Mutations in a minibinder against oomycete profilin

The surface covered by the binder lay on profilin, an actin-binding protein, here from Oomycota. It took in several strands, a helix and neighbouring loops. The binder was a three-helix minibinder of 73 residues. All structures and binding effects described here were computed, and none was measured.

Target sequence: MEGKTLRAANSSSNVLTDDASNNVTATEPVTLASLQESIKVHSEWVKHVVFDGEGKILASNVKPLEGEVAAFLKLFNKREDTMASGIVLLNEQYDVHRFHPPLVYGRRGDPSQEEGEGIAVCKVTQGSRTLCCLITYVYPTLSARAVPQLKEFCETQCKLL

Starting binder sequence: SSKEEIAQLRKLEALQEKFEEEALKEKDMSPAEKAKFFLKVIREFRKFIEKNGGPSEEIREDFLYFLKFIFEN

Backbone model:
């Protein structure tokens, strides 16, 4: 278990060096509380929704409208359907620019109107369990920054929850 | 101004999206073809910087990291 590079800093305020004589700090179990704390590290994430494969919201700073989370679960089924439907969050329509499972991402708004919000969704599976995380971000944060952050968060936090 | 900065950032993001689409169409690139494609992307990014002025060092690093990310995944 301890070969991972992940650290839950909140529970390791007394330092992750306890009993760790090797080059890798022992990781603490991921809990919902520690996952929520790790989200706060990403100040550039304007909105976030963490949900499971049944559409249950586990953590969020917004309240999706009825049917929106169920639609998020379908985003990874077929490229053509996802490109056609886009993503709808809080009744705002986002265009999908890239379908590359486990990632789907895109944007809404017109930069010429000083308007623009990126959206990205990542899906991870551990055994029979599925978790997804959706985030939004605004300029100057681009998909180049936000999407890799999201993928890593999902692999290191959501997958281990 | 922030308006001009946002427009520049959107142009950079559009360039990134273009390269992502091109990489997708070239799904079975050999290592040599990948290297050629990566060099093409670097040259076009450098031209963008020369023409439009550079984004901050941090944004350039994010862009290059993301390019490696899409080629590794």
């Amino acid at each position: 278990m301890e070969g991972k590079t992940l650290r839950a800093a909140n529970s390791s305020s007394n330092v992750l060096t306890d009993d760790a004589s090797n080059n890798v700090t022992a990781t603490e179990p991921v809990t919902l509380a520690s996952l929520q704390e790790s989200i706060k590290v990403h100040s550039e994430w304007v909105k976030h929704v963490v949900f499971d494969g049944e559409g249950k919201i586990l953590a969020s700073n917004v309240k999706p409208l009825e049917g929106e989370v169920a639609a998020f679960l379908k985003l990874f089924n077929k490229r053509e359907d996802t490109m056609a439907s886009g993503i709808v969050l809080l009744n705002e329509q986002y265009d999908v620019h890239r379908f590359h499972p486990p990632l789907v991402y895109g944007r809404r708004g017109d930069p010429s109107q000083e308007e623009g919000e990126g959206i990205a969704v990542c899906k991870v599976t551990q055994g029979s369990r599925t978790l997804c995380c959706l985030i939004t971000y605004v300029y100057p944060t681009l998909s180049a920054r936000a999407v890799p952050q999201l993928k890593e968060f999902c692999e290191t936090q959501c997958k281990l929850l | 101004s922030s308006k001009e900065e946002i427009a520049q950032l959107r142009k950079l993001e559009a360039l990134q999206e273009k390269f992502e689409e091109e990489a997708l169409k070239e799904k079975d690139m050999s290592p040599a073809e990948k290297a050629k494609f990566f060099l093409k992307v670097i040259r076009e990014f450098r031209k963008f910087i020369e023409k439009n002025g550079g984004p901050s060092e941090e944004i350039r690093e994010d862009f290059l990291y993301f390019l490696k990310f899409i080629f590794e995944n």

The first candidate carried E61I, in helix 3, which basically left predicted binding as it was. The starting design could not be placed reliably on profilin, and the binder's new Ile61 found no lasting partner there. The starting sequence remained the working design.

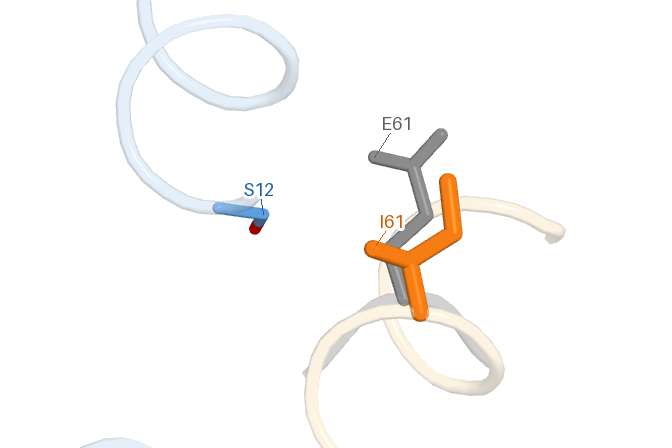
E61I near target Ser12, with the old binder overlaid on the new pose, the old side chain gray, the new one orange and target residues blue. In every panel, a dashed line is a polar contact in that particular model; the description keeps to bonds found in a majority of the models.

With R10H, in helix 1, the predicted grip on the target loosened. Neither version settled into a dependable position, so contacts could not explain the decline. The mutation was dropped.

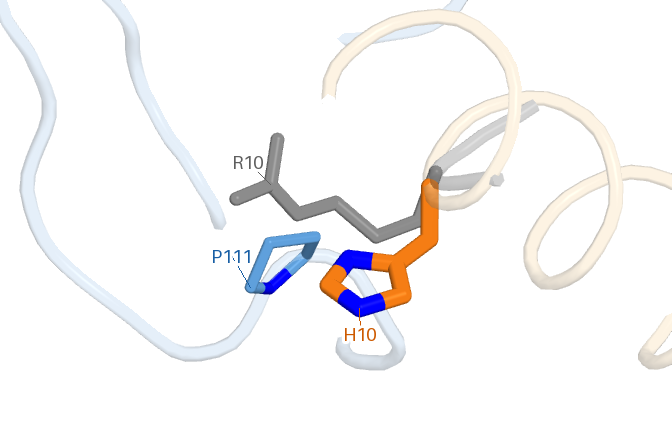
R10H near target Pro111, with the old binder overlaid on the new pose.

Once S1P, E17D and E58D were introduced, the design became a far tighter binder in the prediction, now with a defined position on profilin. Its Pro1 rested against target Tyr139, and its Asp17, in helix 1, formed a salt bridge with target Arg107. Binder Asp58, in helix 3, made no consistent contact. Ring packing and charge pairing both plausibly helped, but no mutation was tested alone. This became the working design.

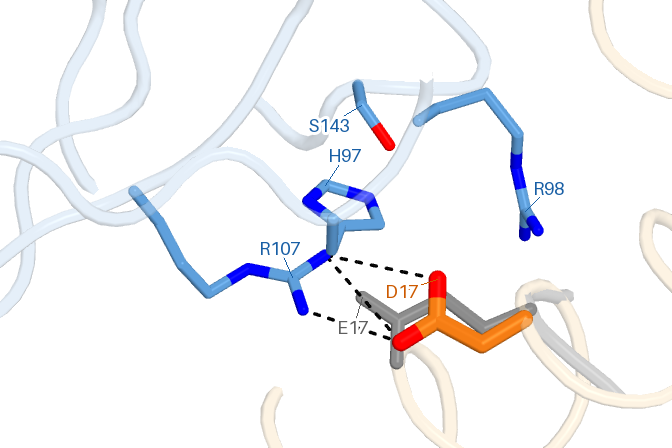
E17D with target His97, Arg98, Arg107 and Ser143, the old binder overlaid on the new pose.

For the candidate with D17A, E21R, E57S and F69H, predicted binding deteriorated sharply, and no reliable placement remained. Alanine removed the charge that had paired with target Arg107, while arginine put a positive charge near target Arg98. Binder Phe69, in helix 3, had lain on target Leu103, Val147 and Pro148, a hydrophobic patch probably less suited to histidine. Binder Glu57 had lacked a regular partner. All four mutations were discarded.

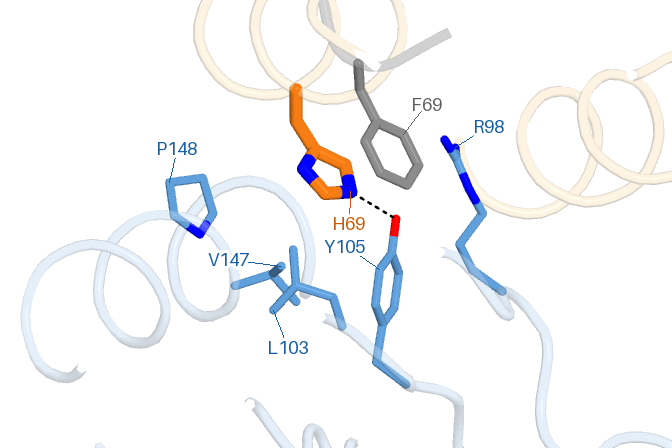
F69H with target Arg98, Leu103, Tyr105, Val147 and Pro148.

The form carrying R10Q, Q16L, E21L and E61N was predicted to grip far less tightly, and its position became uncertain. Binder Arg10 had hydrogen-bonded to the backbone of target Pro111 and leaned on target Glu114 and Tyr139, while binder Glu61 had paired with target Arg145. The leucines replaced residues touching target Ala144 and grazing target Arg98. Losing polar contacts on both helices may have been too costly. Nothing was carried forward.

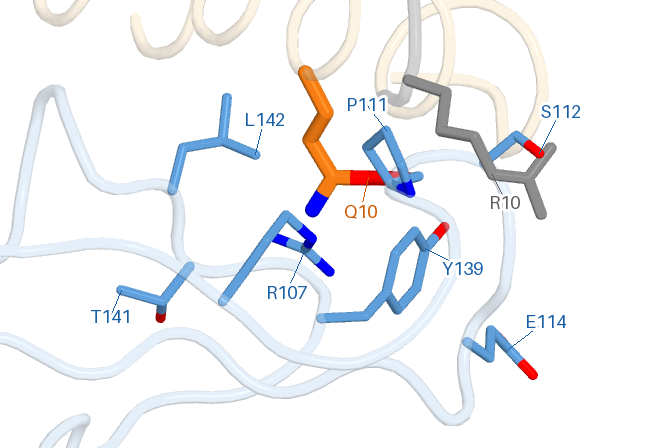
R10Q with target residues including Pro111, Glu114 and Tyr139.

F69W appeared inconsequential for predicted binding. Tryptophan covered the same hydrophobic patch as phenylalanine and also reached target Lys151, but binder Asn73 lost its hydrogen bond to that lysine. The patch seemed to accept a larger ring without rewarding it, and the working design kept Phe69.

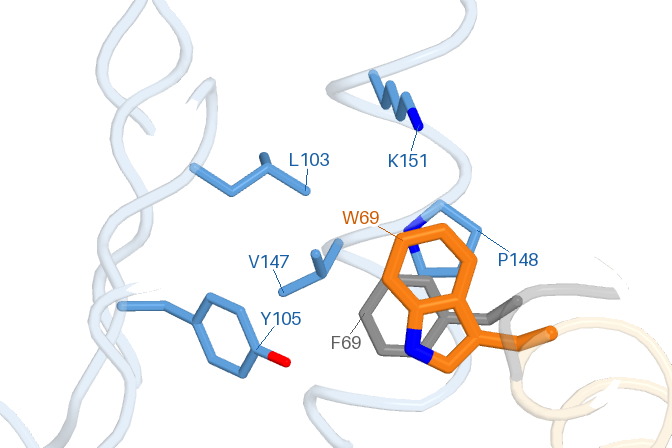
F69W with target Leu103, Tyr105, Val147, Pro148 and Lys151.

What R10E, E13A and E21S did was greatly reduce predicted binding, leaving no trustworthy pose. Binder Glu13 had formed a salt bridge with target Arg107 and a hydrogen bond with target Tyr139, neither possible for alanine. Reversing the charge at binder position 10 may also have repelled target Glu114, whereas binder Glu21 had only brushed target Arg98. The candidate was set aside.

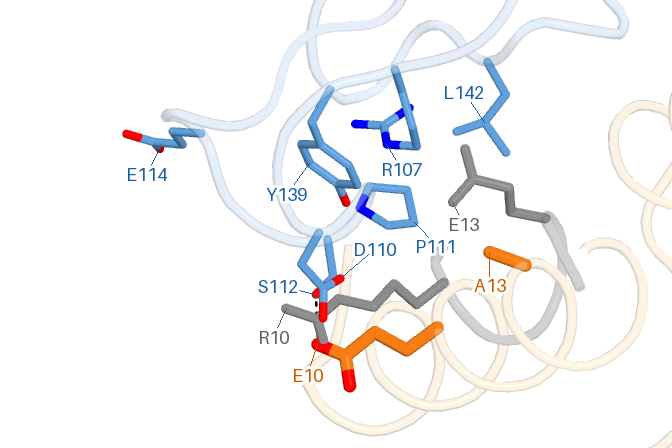
R10E and E13A with target residues including Arg107, Pro111, Glu114 and Tyr139.

The modelled grip of the candidate with I6E, E61L and E72D loosened greatly, and it too could not be placed with confidence. Binder Ile6, in helix 1, had nestled against target Glu114 and Tyr139, so glutamate probably exchanged useful packing for charge repulsion. Leucine could not keep the salt bridge to target Arg145, and binder Glu72 had held no stable contact. The working design was unchanged.

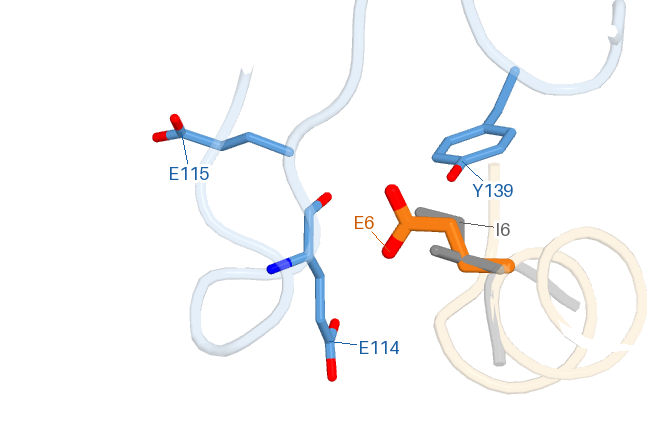
I6E with target Glu114, Glu115 and Tyr139, the variant overlaid on the earlier pose.

Once F69Y was introduced, the binder was predicted to be neither tighter nor weaker. Tyrosine preserved the hydrophobic contacts and added a hydrogen bond to target Tyr105, while binder Lys3 lost a salt bridge to target Glu114. These changes may have offset each other. The mutation was not kept.

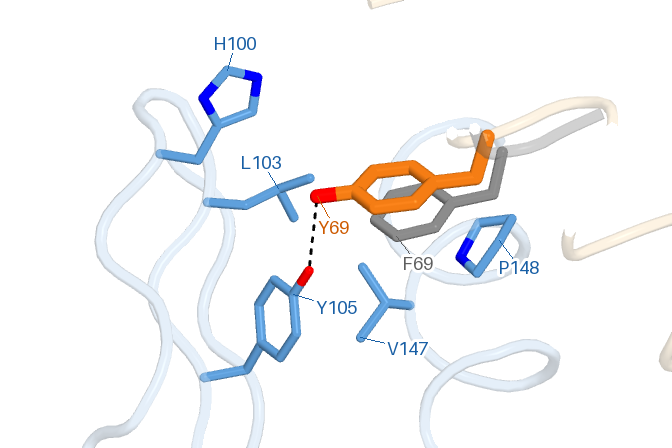
F69Y with target His100, Leu103, Tyr105, Val147 and Pro148.

For the D62N candidate, computed binding improved greatly. Binder Asp62, in helix 3, had formed a salt bridge with target Arg145. Asparagine instead hydrogen-bonded to the backbone of target Pro140 and Leu142 and lay against that leucine. Its amide can donate hydrogen bonds to backbone carbonyls, which a charged aspartate cannot, and this probably suited the loop. Elsewhere, binder Glu13, Asp58 and Phe69 gained packing against target Tyr139, Pro140 and Ala144, respectively, although contacts with target Leu103 and Lys151 were lost. This became the working design.

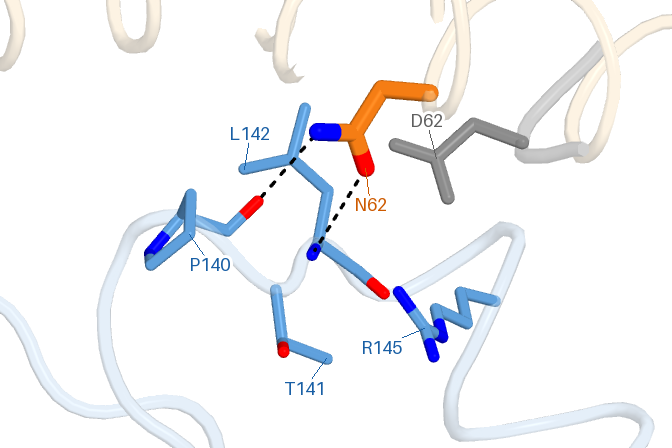
D62N with target Pro140, Thr141, Leu142 and Arg145.

The form with R10K, E61I and F69W gripped less tightly in the prediction. Binder Arg10 had by now been bonding to the backbone of target Glu115, and lysine extended this to target Asp110, Pro111 and Gln113. Binder Trp69 covered target Leu103, Val147 and Pro148. Binder Ile61 touched target Arg145 but gave up the salt bridge. That may have mattered, although E61I alone had been neutral in the starting design, so the contacts left the cause unclear. The candidate was dropped.

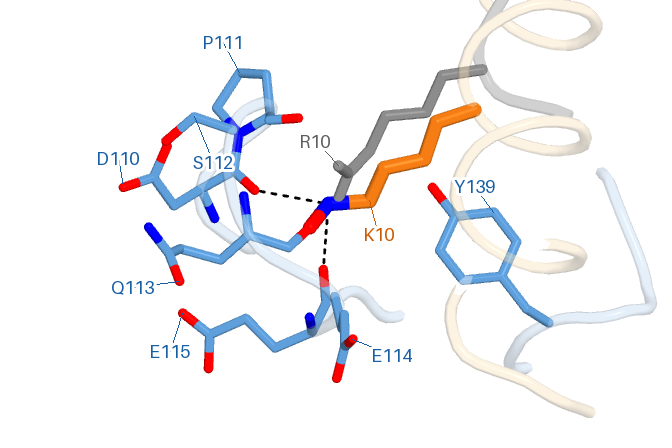
R10K with the target loop from Asp110 to Glu115 and target Tyr139.

Together, L12Q, Q16E, D17Q and F69R appeared highly detrimental to predicted binding. Binder positions 12 and 16 kept their contacts, but binder Gln17 had a backbone hydrogen bond with target Arg98 in place of the salt bridge to target Arg107. Binder Arg69 bonded to target Tyr105 and Ser143 while bringing charge onto the hydrophobic patch. Binder Glu13 also traded its hydrogen bond to target Tyr139 for bonds to target Ser143. The new bonds apparently did not compensate, and none of the mutations was retained.

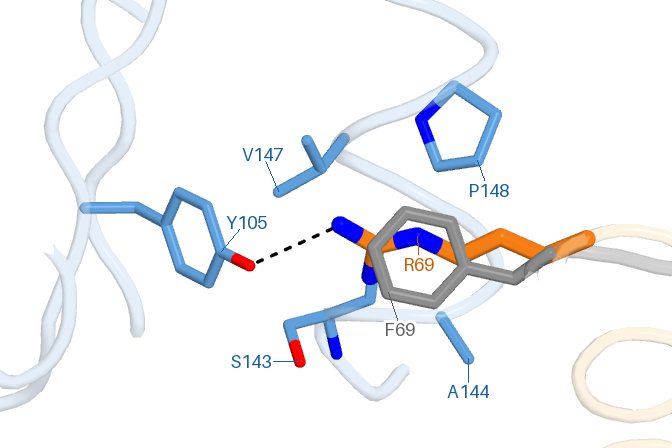
F69R with target Tyr105, Ser143, Ala144, Val147 and Pro148.

What R10K, F19L, F69W and E72G did was boost predicted binding. The binder shifted, with its Lys10 bonding to the backbone of target Asp110, Gln113 and Glu115, and its Trp69 adding target Leu103 and Val147 to the contacts phenylalanine had made. Binder Asp17 gained hydrogen bonds with target His97 and Arg98, while binder Glu61 lost its salt bridge. Binder positions 19 and 72 had no persistent target contact before or after. Because R10K and F69W had also appeared in a weaker candidate, the gain could be assigned only to the combination. All four entered the working design.

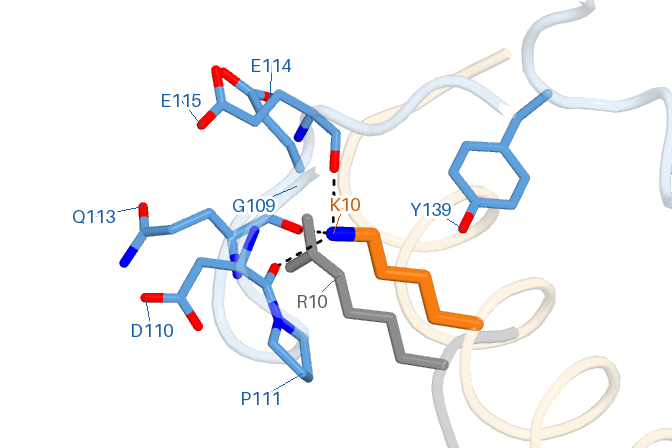
R10K with target residues including Asp110, Gln113, Glu115 and Tyr139.

With P1L, E20L and E21W, the predicted grip loosened markedly. Binder Leu1 kept proline's partners. Binder Glu20 and Glu21, however, had both formed salt bridges with target Arg98, and the former had also hydrogen-bonded to target Tyr105. Their replacements merely lay against the arginine. The binder moved, and its Lys10 lost its backbone bonds. Hydrophobic contact seemed a poor substitute for charge pairing here, and the candidate was discarded.

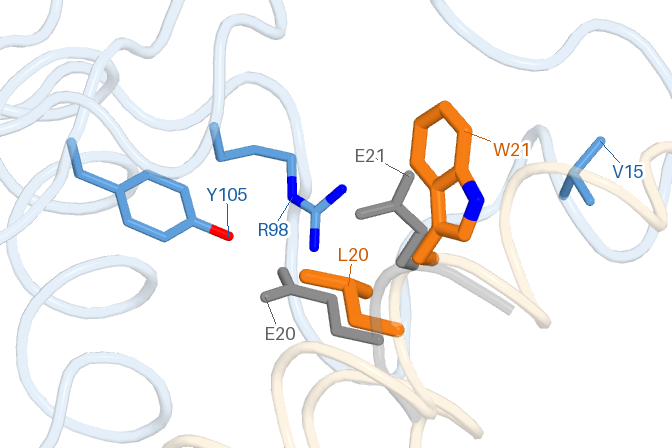
E20L and E21W with target Val15, Arg98 and Tyr105.

Once L24I was introduced in helix 1, modelled binding became neither tighter nor weaker. Isoleucine stayed against target Arg98 and His100 but lost leucine's contact with target Val15, suggesting that this contact mattered little. The working design kept Leu24.

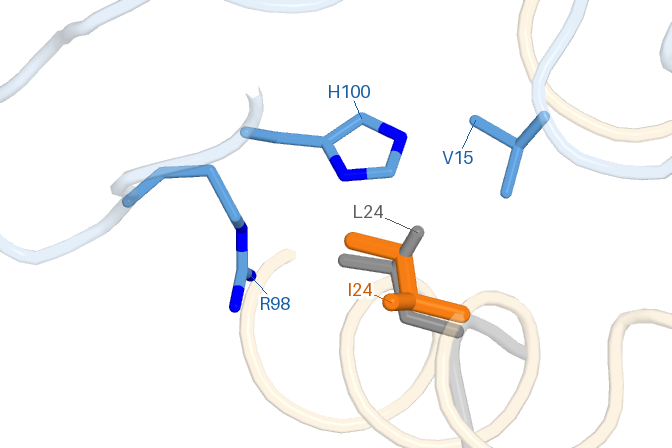
L24I with target Val15, Arg98 and His100.

For the candidate combining L24I, D28K and K51E, predicted binding persisted essentially unchanged. Isoleucine behaved as before, and binder Met29 picked up target Leu16. The charge reversals, in a binder loop and helix 2, fell at positions that did not engage the target, which probably explained their tolerance. They were not adopted, nor was L24I.

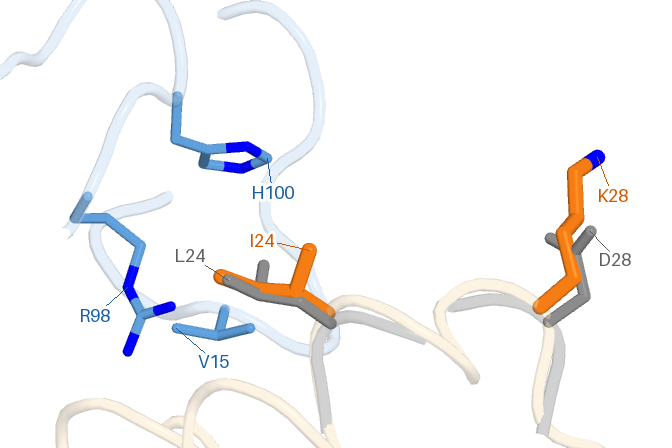
L24I and D28K with target Val15, Arg98 and His100.

The form with D17S, E21D, E61I and W69S was predicted to grip far less tightly. Binder Ser17 lost the links to target His97 and Arg107, and binder Ser69 reached only Pro148 of the target's hydrophobic patch. Binder Asp21 still paired with target Arg98, and binder Ile61 rested on target Arg145. The pose shifted, and the two serines seemed the likeliest causes of the decline, though neither was isolated. The candidate was rejected.

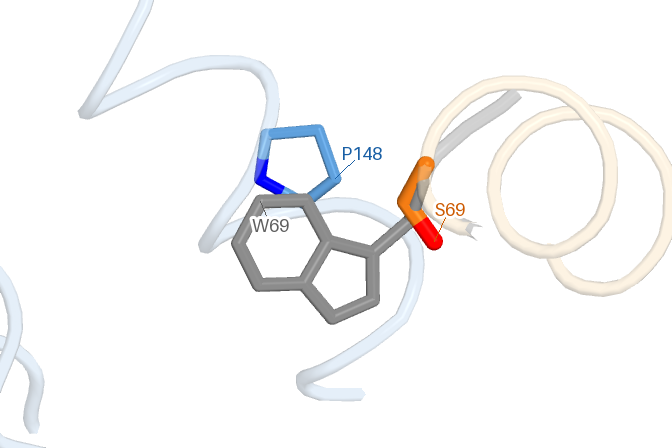
W69S near target Pro148, with the old binder overlaid on the new pose.

The best design overall carried S1P, R10K, E17D, F19L, E58D, D62N, F69W and E72G. It had a confidently modelled interface and was predicted to bind far better than the start.

Final binder sequence: PSKEEIAQLKKLEALQDKLEEEALKEKDMSPAEKAKFFLKVIREFRKFIEKNGGPSEDIRENFLYFLKWIFGN

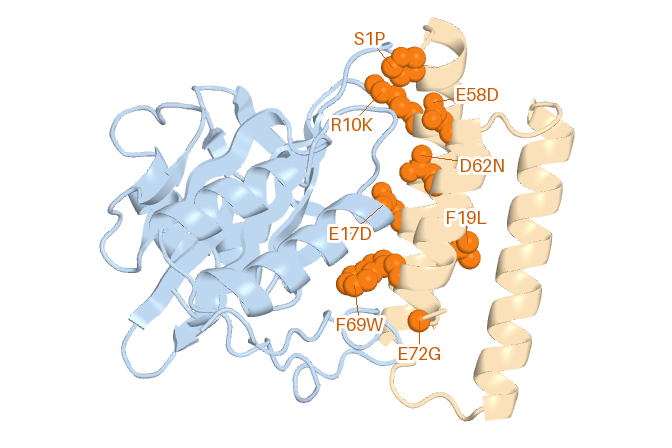
The final complex, with profilin pale blue, the binder pale orange and side chains that differ from the start as orange spheres.

The predictions favored an acidic face on binder helix 1, with Glu13 and Asp17 meeting target Arg107, and Glu20 and Glu21 meeting target Arg98. They favored lysine or arginine at binder position 10, donating hydrogen bonds to the backbone of the target's acidic loop, and nonpolar residues at binder positions 1 and 6 against target Tyr139. On helix 3, the clearest single preference was binder Asn62, bonding to the backbone of target Pro140 and Leu142. Binder position 69 suited phenylalanine, tyrosine or tryptophan over the patch around target Pro148. The changes to avoid, inferred from combined mutations, were removing the acids facing the target's Arg98 and Arg107, placing an acid at binder position 6 or 10, and putting a small polar or charged side chain at binder position 69.